Interviewer: A methionine on a helix of our target, a PIN domain-containing protein from Oxalobacteraceae, sits ringed by nanobody side chains.

The target sequence is: MSLVLFDSNILIDNLEGHAAAVIEIMHYRDAMISSITWVEIACKMDHAGVQRFKKFLADASIQVVHPDDDIMERAALIRGRSLKTPPKLPLLDCIIRATAEVHRRVVITRNPADFGGEGPMVRVPYEIVNGLAINIRPPAP

The starting nanobody is: QLQLVESGGGLVQAGGSMRLSCAASRNIADYVVGWHRQAPGKQRELVAKILADYTIYADSVKGRFTISRDNTKNTVYLQMNSLKVEDTAVYYCAAAYLPRLEGYWGQGTQVTVSS

Predicted structure:
Amino acid sequence: MSLVLFDSNILIDNLEGHAAAVIEIMHYRDAMISSITWVEIACKMDHAGVQRFKKFLADASIQVVHPDDDIMERAALIRGRSLKTPPKLPLLDCIIRATAEVHRRVVITRNPADFGGEGPMVRVPYEIVNGLAINIRPPAP
Amino acid sequence: QLQLVESGGGLVQAGGSMRLSCAASRNIADYVVGWHRQAPGKQRELVAKILADYTIYADSVKGRFTISRDNTKNTVYLQMNSLKVEDTAVYYCAAAYLPRLEGYWGQGTQVTVSS
């Protein structure tokens, strides 16, 4: 089973009740999210929602990873490359991508361009078109 | 409020079989339901989970354990075959409704595998 990092959109899709996101989240063990992703999700919640989110992450063994020196140095490299070769990547996305790269995690996302394109380290499990999950590719058993 | 009650634990000899049951106080068809275990001196670890027909197993139990459910009884089962001393632990049932981040735990049942 791959070690993964979930992008924000997978968690948001779960909160919106998309079964494809539920299956993706339940499949993996010891997953990670960036603390940037944690803030992005939690800022839309009231206090009770934040407490449920914390309990959910603990129960699912999803680790929240804060940037350290290695992550921030990697993020600077990613950002610097994007400034020379458009399109420019937003700084927060560079930190999230750097987190996945430093921790050698497969990124689970609907937006592979944010992470350098789909490939062995960037998995796209489904698409959302008109509010519906389509082109669903469940994780391997 | 959702309540989960485990049953079926006890003492069994290595190589034996045992079935655990987790009875829910209401319908859990849309819940991710799983079994976790905690051996003495170890962290709690996932054993198996089920949602609809989708199942996940820890590598240490693949081929020996089977999770299943009976939605007419609001019950999830763990069939444990070819038991090893290393399977000795307290086994906990857990149920989660992920879209609302709801999660519930049972009180646990002891499984002891003797050589």

How should I read the comparisons?

Designer: Every structure and outcome here is computed, not measured. Numbering runs sequentially along each chain, without an antibody scheme. That methionine is target M26, surrounded by binder V32, K49, L51, Y54 and I56. Nearby, CDR3 covers target L15, V22 and F56.

Interviewer: Is it correct to say that R100E in CDR3 outperforms the starting design?

Designer: No, it is predicted to underperform. Arginine and glutamate alike only graze target R52. An opposite charge might seem attractive there, so the contacts don't explain the loss.

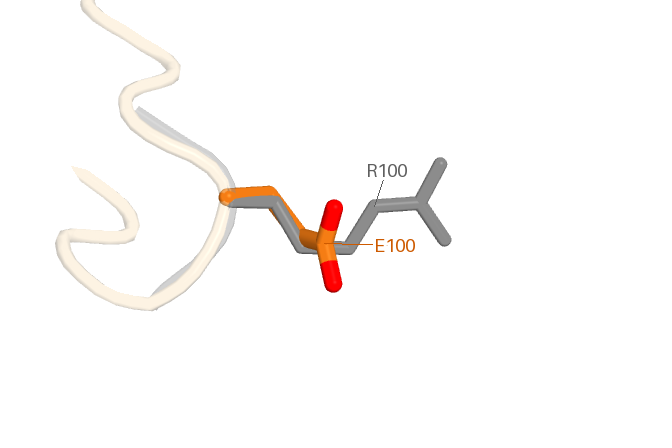
Binder edit R100E, with the old side chain gray and the new orange; target residues, blue in close-ups, are too distant to appear here. Each close-up shows one of several predicted models, with close polar atoms joined by dashes; only those that persist from model to model count as bonds in the text.

Interviewer: Would I regret ordering I56N+L98Q+P99S?

Designer: Probably; predicted binding gets far worse. Originally, I56 in CDR2 rests on target M26 and H27, while L98 and P99 in CDR3 together cover target G17, V22, I25 and F56. The variant cannot be placed reliably. Polar replacements probably suit this largely nonpolar surface poorly, but no single edit can be blamed.

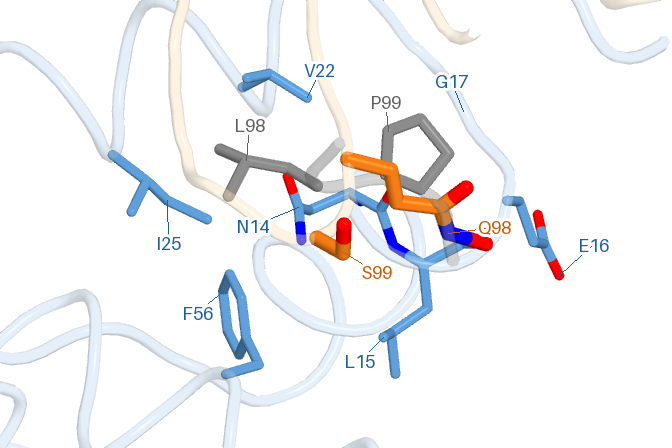
Binder edits L98Q+P99S with target residues including N14, G17, V22, I25 and F56.

Interviewer: Following I56M, how does the binder compare with the running best?

Designer: It is expected to bind far worse. Isoleucine's fit against target M26 and H27 gives way to an uncertain pose. Methionine is also hydrophobic, so the compact, branched shape may be what matters.

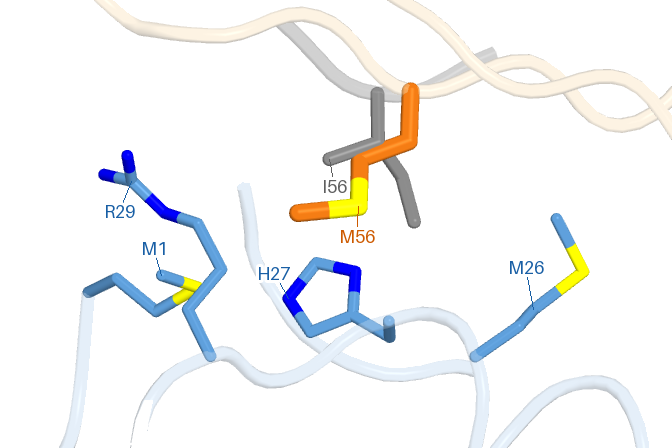
Binder edit I56M with target M1, M26, H27 and R29.

Interviewer: Does I56L compromise recognition?

Designer: Yes, modelled recognition suffers. Leucine keeps target H27 and reaches M1 but loses M26. Moving the branch one carbon outward seems enough to spoil the fit, though less severely than methionine does.

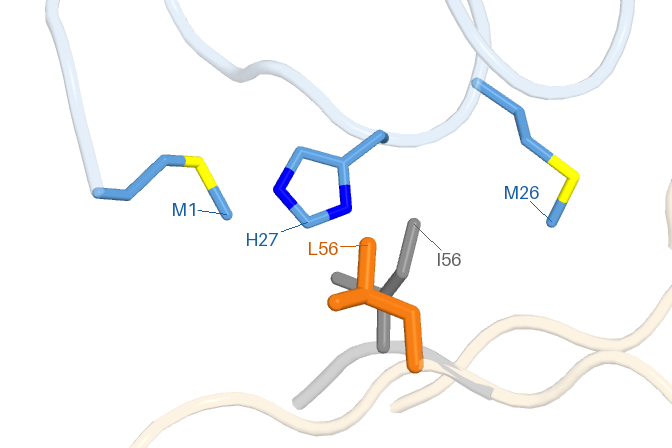
Binder edit I56L with target M1, M26 and H27.

Interviewer: Is binding gained or reduced with P99I?

Designer: Greatly reduced, in the prediction. Proline lies against target G17 and V22, whereas the variant has no dependable placement. Proline's ring restricts the backbone and may hold CDR3 in shape.

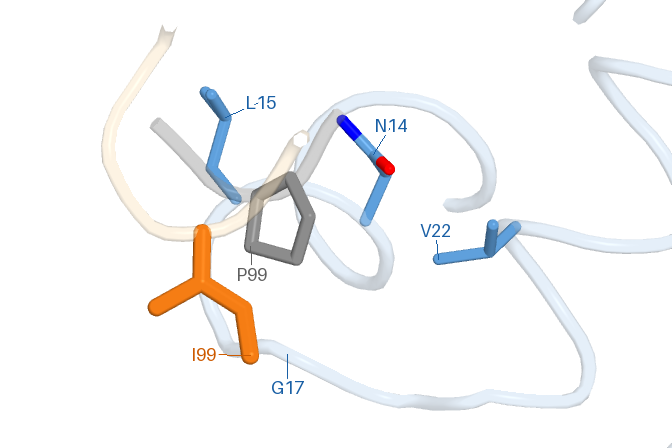
Binder edit P99I, overlaid on the earlier pose, with target N14, L15, G17 and V22.

Interviewer: Is it fair to say L51M+I56W+L98A outperforms the running best?

Designer: No, its computed binding falls far short, and its pose is unresolved. Before, binder L51 and I56 touch target M26, and binder L98 lies on target V22, I25 and F56. Tryptophan could crowd one patch and alanine leave a gap in the other, but this step cannot separate them.

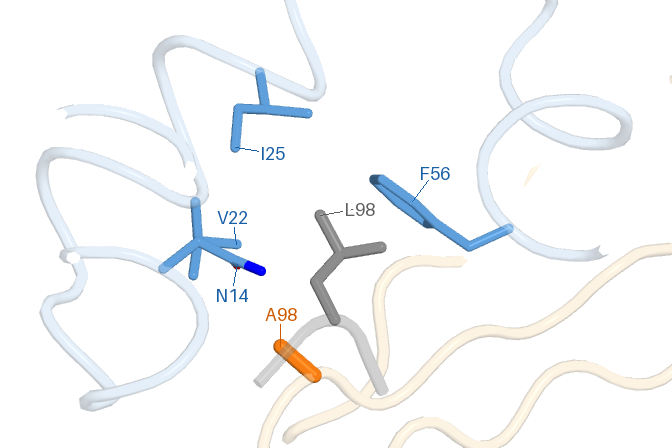
Binder edit L98A, overlaid on the earlier pose, with target N14, V22, I25 and F56.

Interviewer: Is L101F something I'd regret ordering?

Designer: No, predicted binding improves greatly, making this the running best. In CDR3, leucine touches target L15, R52, F53 and F56. Phenylalanine keeps those and adds M45, plausibly filling the hydrophobic pocket more fully. Elsewhere, binder L51 gains target V22, while binder L46 leaves target R29.

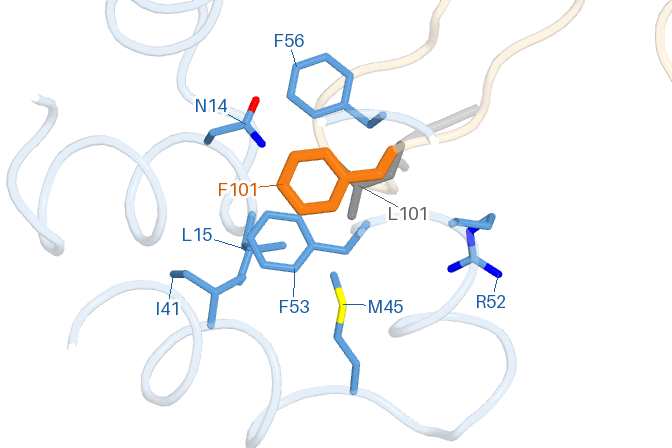
Binder edit L101F with target residues including L15, M45, R52, F53 and F56.

Interviewer: Following G103S, how does the binder compare?

Designer: It is expected to bind better, and the edit carries forward. In the running best, this CDR3 glycine only brushes target K55. Serine hydrogen-bonds to target K55 and D59, and its backbone also bonds to that lysine. A small hydroxyl seems well suited between opposite charges.

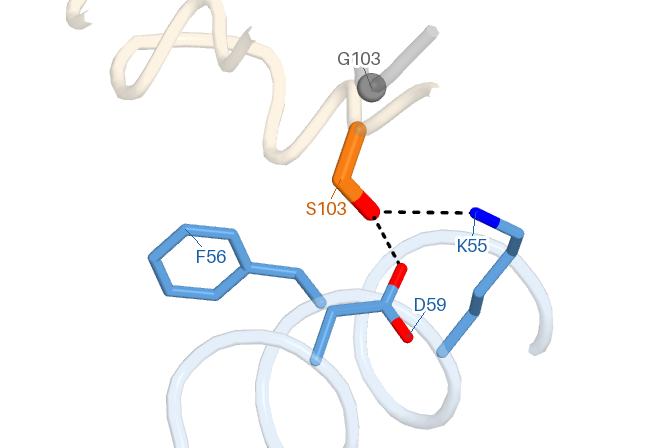
Binder edit G103S with target K55, F56 and D59.

Interviewer: Does A52Y+A96F+F101L compromise recognition?

Designer: No, modelled recognition improves, and all three carry forward. In CDR3, A96 hardly reaches target F56, whereas F96 lies across target F56, D59 and A60. Binder position 101 returns to leucine, keeping target L15, F53 and F56 but releasing I41 and M45. Position 52 in CDR2 makes no consistent contact either way. The new ring may outweigh the reduced pocket filling, though no edit is isolated.

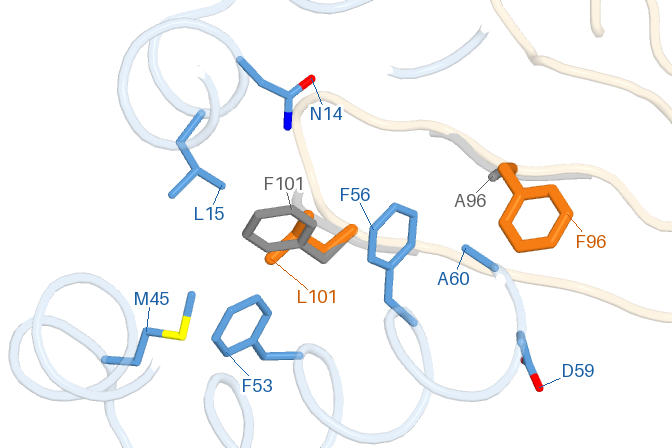
Binder edits A96F+F101L with target residues including L15, M45, F53, F56, D59 and A60.

Interviewer: Is binding gained or reduced with Y104D?

Designer: Neither; predicted binding is about the same, so tyrosine stays. This CDR3 residue has no lasting target contact, and aspartate merely skims target K55, apparently too loosely for its charge to help.

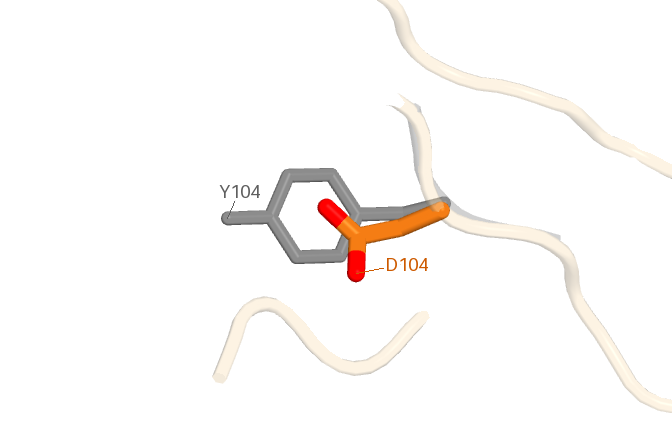
Binder edit Y104D, with no target residue near enough to draw.

Interviewer: Is it correct that R100G outperforms the running best?

Designer: No, computed performance is on par, and arginine stays. Both residues hydrogen-bond to target R52 through their backbone, which needs no side chain. Still, the earlier glutamate result cautions against assuming anything fits here.

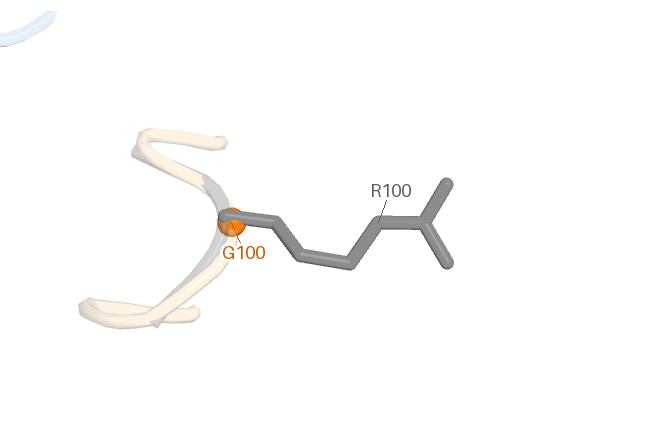
Binder edit R100G, with no target residue within drawing range.

Interviewer: Would I regret ordering K49W+L51F+S103E?

Designer: Probably; expected binding gets far worse. In CDR2, tryptophan still touches target M26 but loses lysine's hydrogen bonds to the backbone of target M26 and Y28. Binder F51 adds target A19 and V22 to leucine's contacts. Binder E103 trades serine's hydrogen bonds for a salt bridge with target K55, bringing its negative charge near target D59. Lost bonds and repulsion could both contribute.

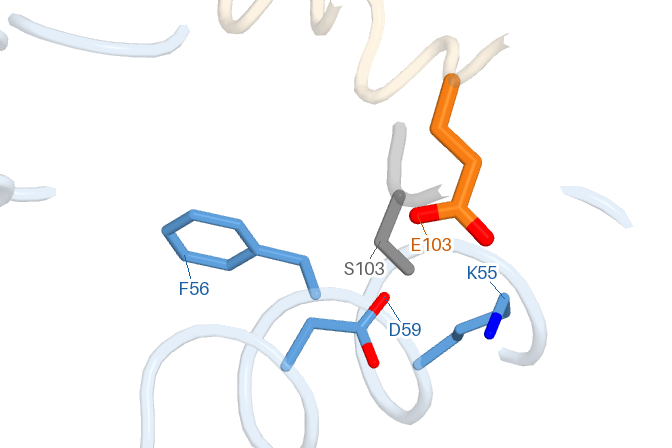
Binder edit S103E with target K55, F56 and D59.

Interviewer: Following K49D alone, how does the binder compare?

Designer: It is predicted to bind far worse. Lysine lies along target M26 and bonds to the backbone there and at Y28, while aspartate scarcely reaches M26. It is shorter and cannot donate those hydrogen bonds, which likely explains the drop. The salt bridge between binder D59 and target R29 also disappears.

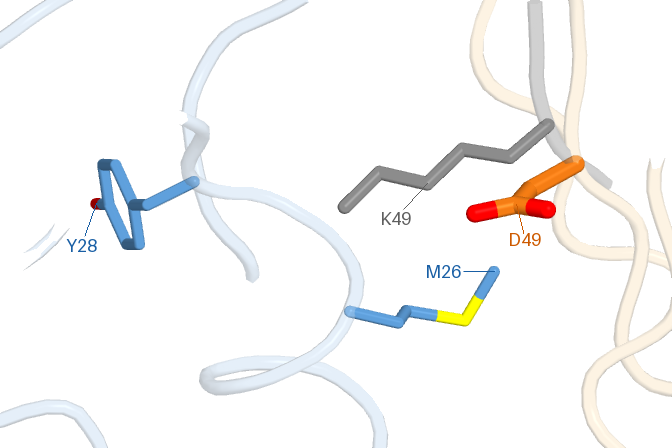
Binder edit K49D with target M26 and Y28.

Interviewer: Does F96Y compromise recognition?

Designer: No, modelled recognition is essentially unaffected, and phenylalanine stays. Both rings cover target F56, D59 and A60. Tyrosine adds a hydrogen bond to the backbone of target D59, perhaps only repaying the cost of taking its hydroxyl out of water.

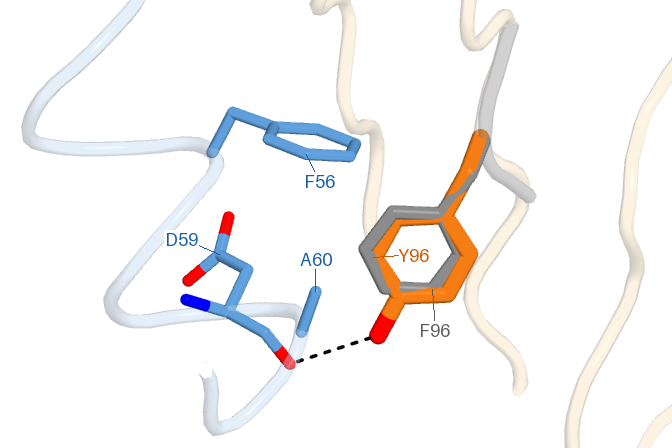
Binder edit F96Y with target F56, D59 and A60.

Interviewer: Is binding gained or reduced with Y104T?

Designer: Neither, by prediction, so the running best stands. Tyrosine has no steady partner, and threonine, like aspartate, only grazes target K55. This side chain appears peripheral.

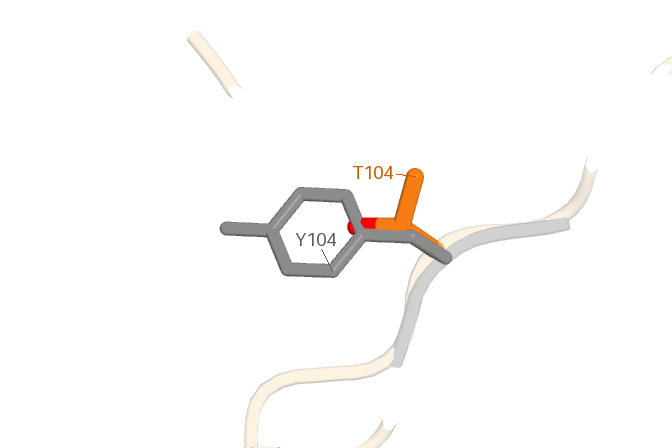
Binder edit Y104T, with no target residue close enough to show.

Interviewer: Is it correct to say V32L+Y57Q+S103A outperforms the running best?

Designer: No, it is predicted to underperform by a wide margin, with no trustworthy pose. Before, V32 in CDR1 touches target M26, Y57 in CDR2 brushes target R29, and binder S103 bonds to target K55 and D59. Leucine may crowd the methionine, and alanine lacks serine's hydroxyl, but each edit's share is unknown.

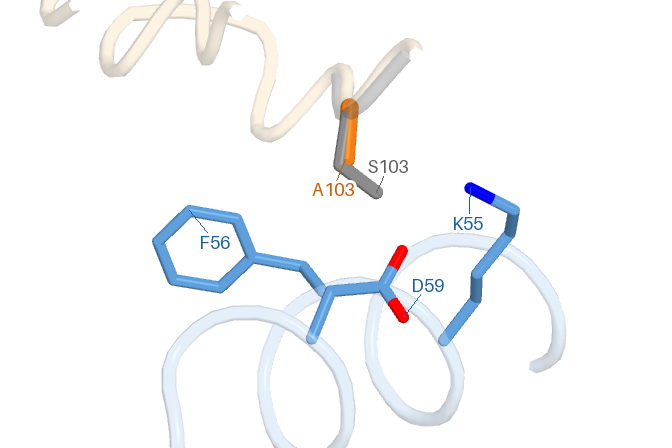
Binder edit S103A, overlaid on the earlier pose, with target K55, F56 and D59.

Interviewer: Which design ranks highest overall?

Designer: The one carrying A52Y+A96F+G103S, with a confidently modelled interface and far better predicted binding than the start.

Its sequence is: QLQLVESGGGLVQAGGSMRLSCAASRNIADYVVGWHRQAPGKQRELVAKILYDYTIYADSVKGRFTISRDNTKNTVYLQMNSLKVEDTAVYYCAAFYLPRLESYWGQGTQVTVSS

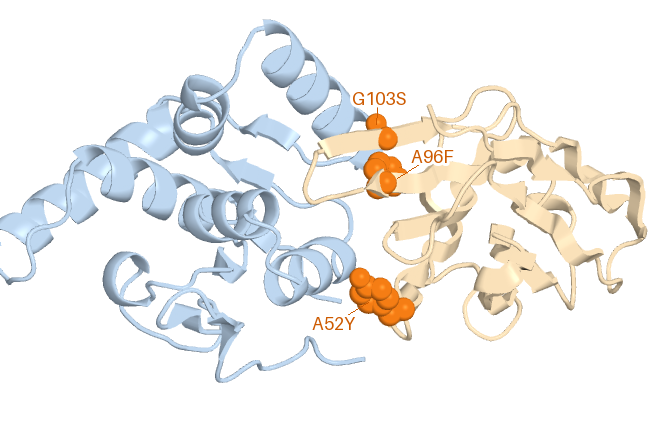
The whole final complex, with the target pale blue, the binder pale orange and side chains differing from the start as orange spheres.

Interviewer: What does this target want from a binder?

Designer: Around target M26, the predictions favor close hydrophobic packing from binder V32, L51, Y54 and I56, with isoleucine preferred over leucine or methionine at 56. They also favor a long hydrogen-bond donor, binder K49, reaching the target backbone.

Around target F56 and V22, they favor a nonpolar CDR3 face: phenylalanine or tyrosine at 96, leucine at 98 and proline at 99, although 98 changes only in combinations. At binder 101, phenylalanine wins the direct comparison, yet the top design carries leucine. Beside target K55 and D59, they favor serine at binder 103.

Binder 104 tolerates both replacements tried, and 100 accepts glycine. The predictions argue against acidic residues at binder 49 or 100, reshaping I56, and exchanging the rigid P99 for isoleucine.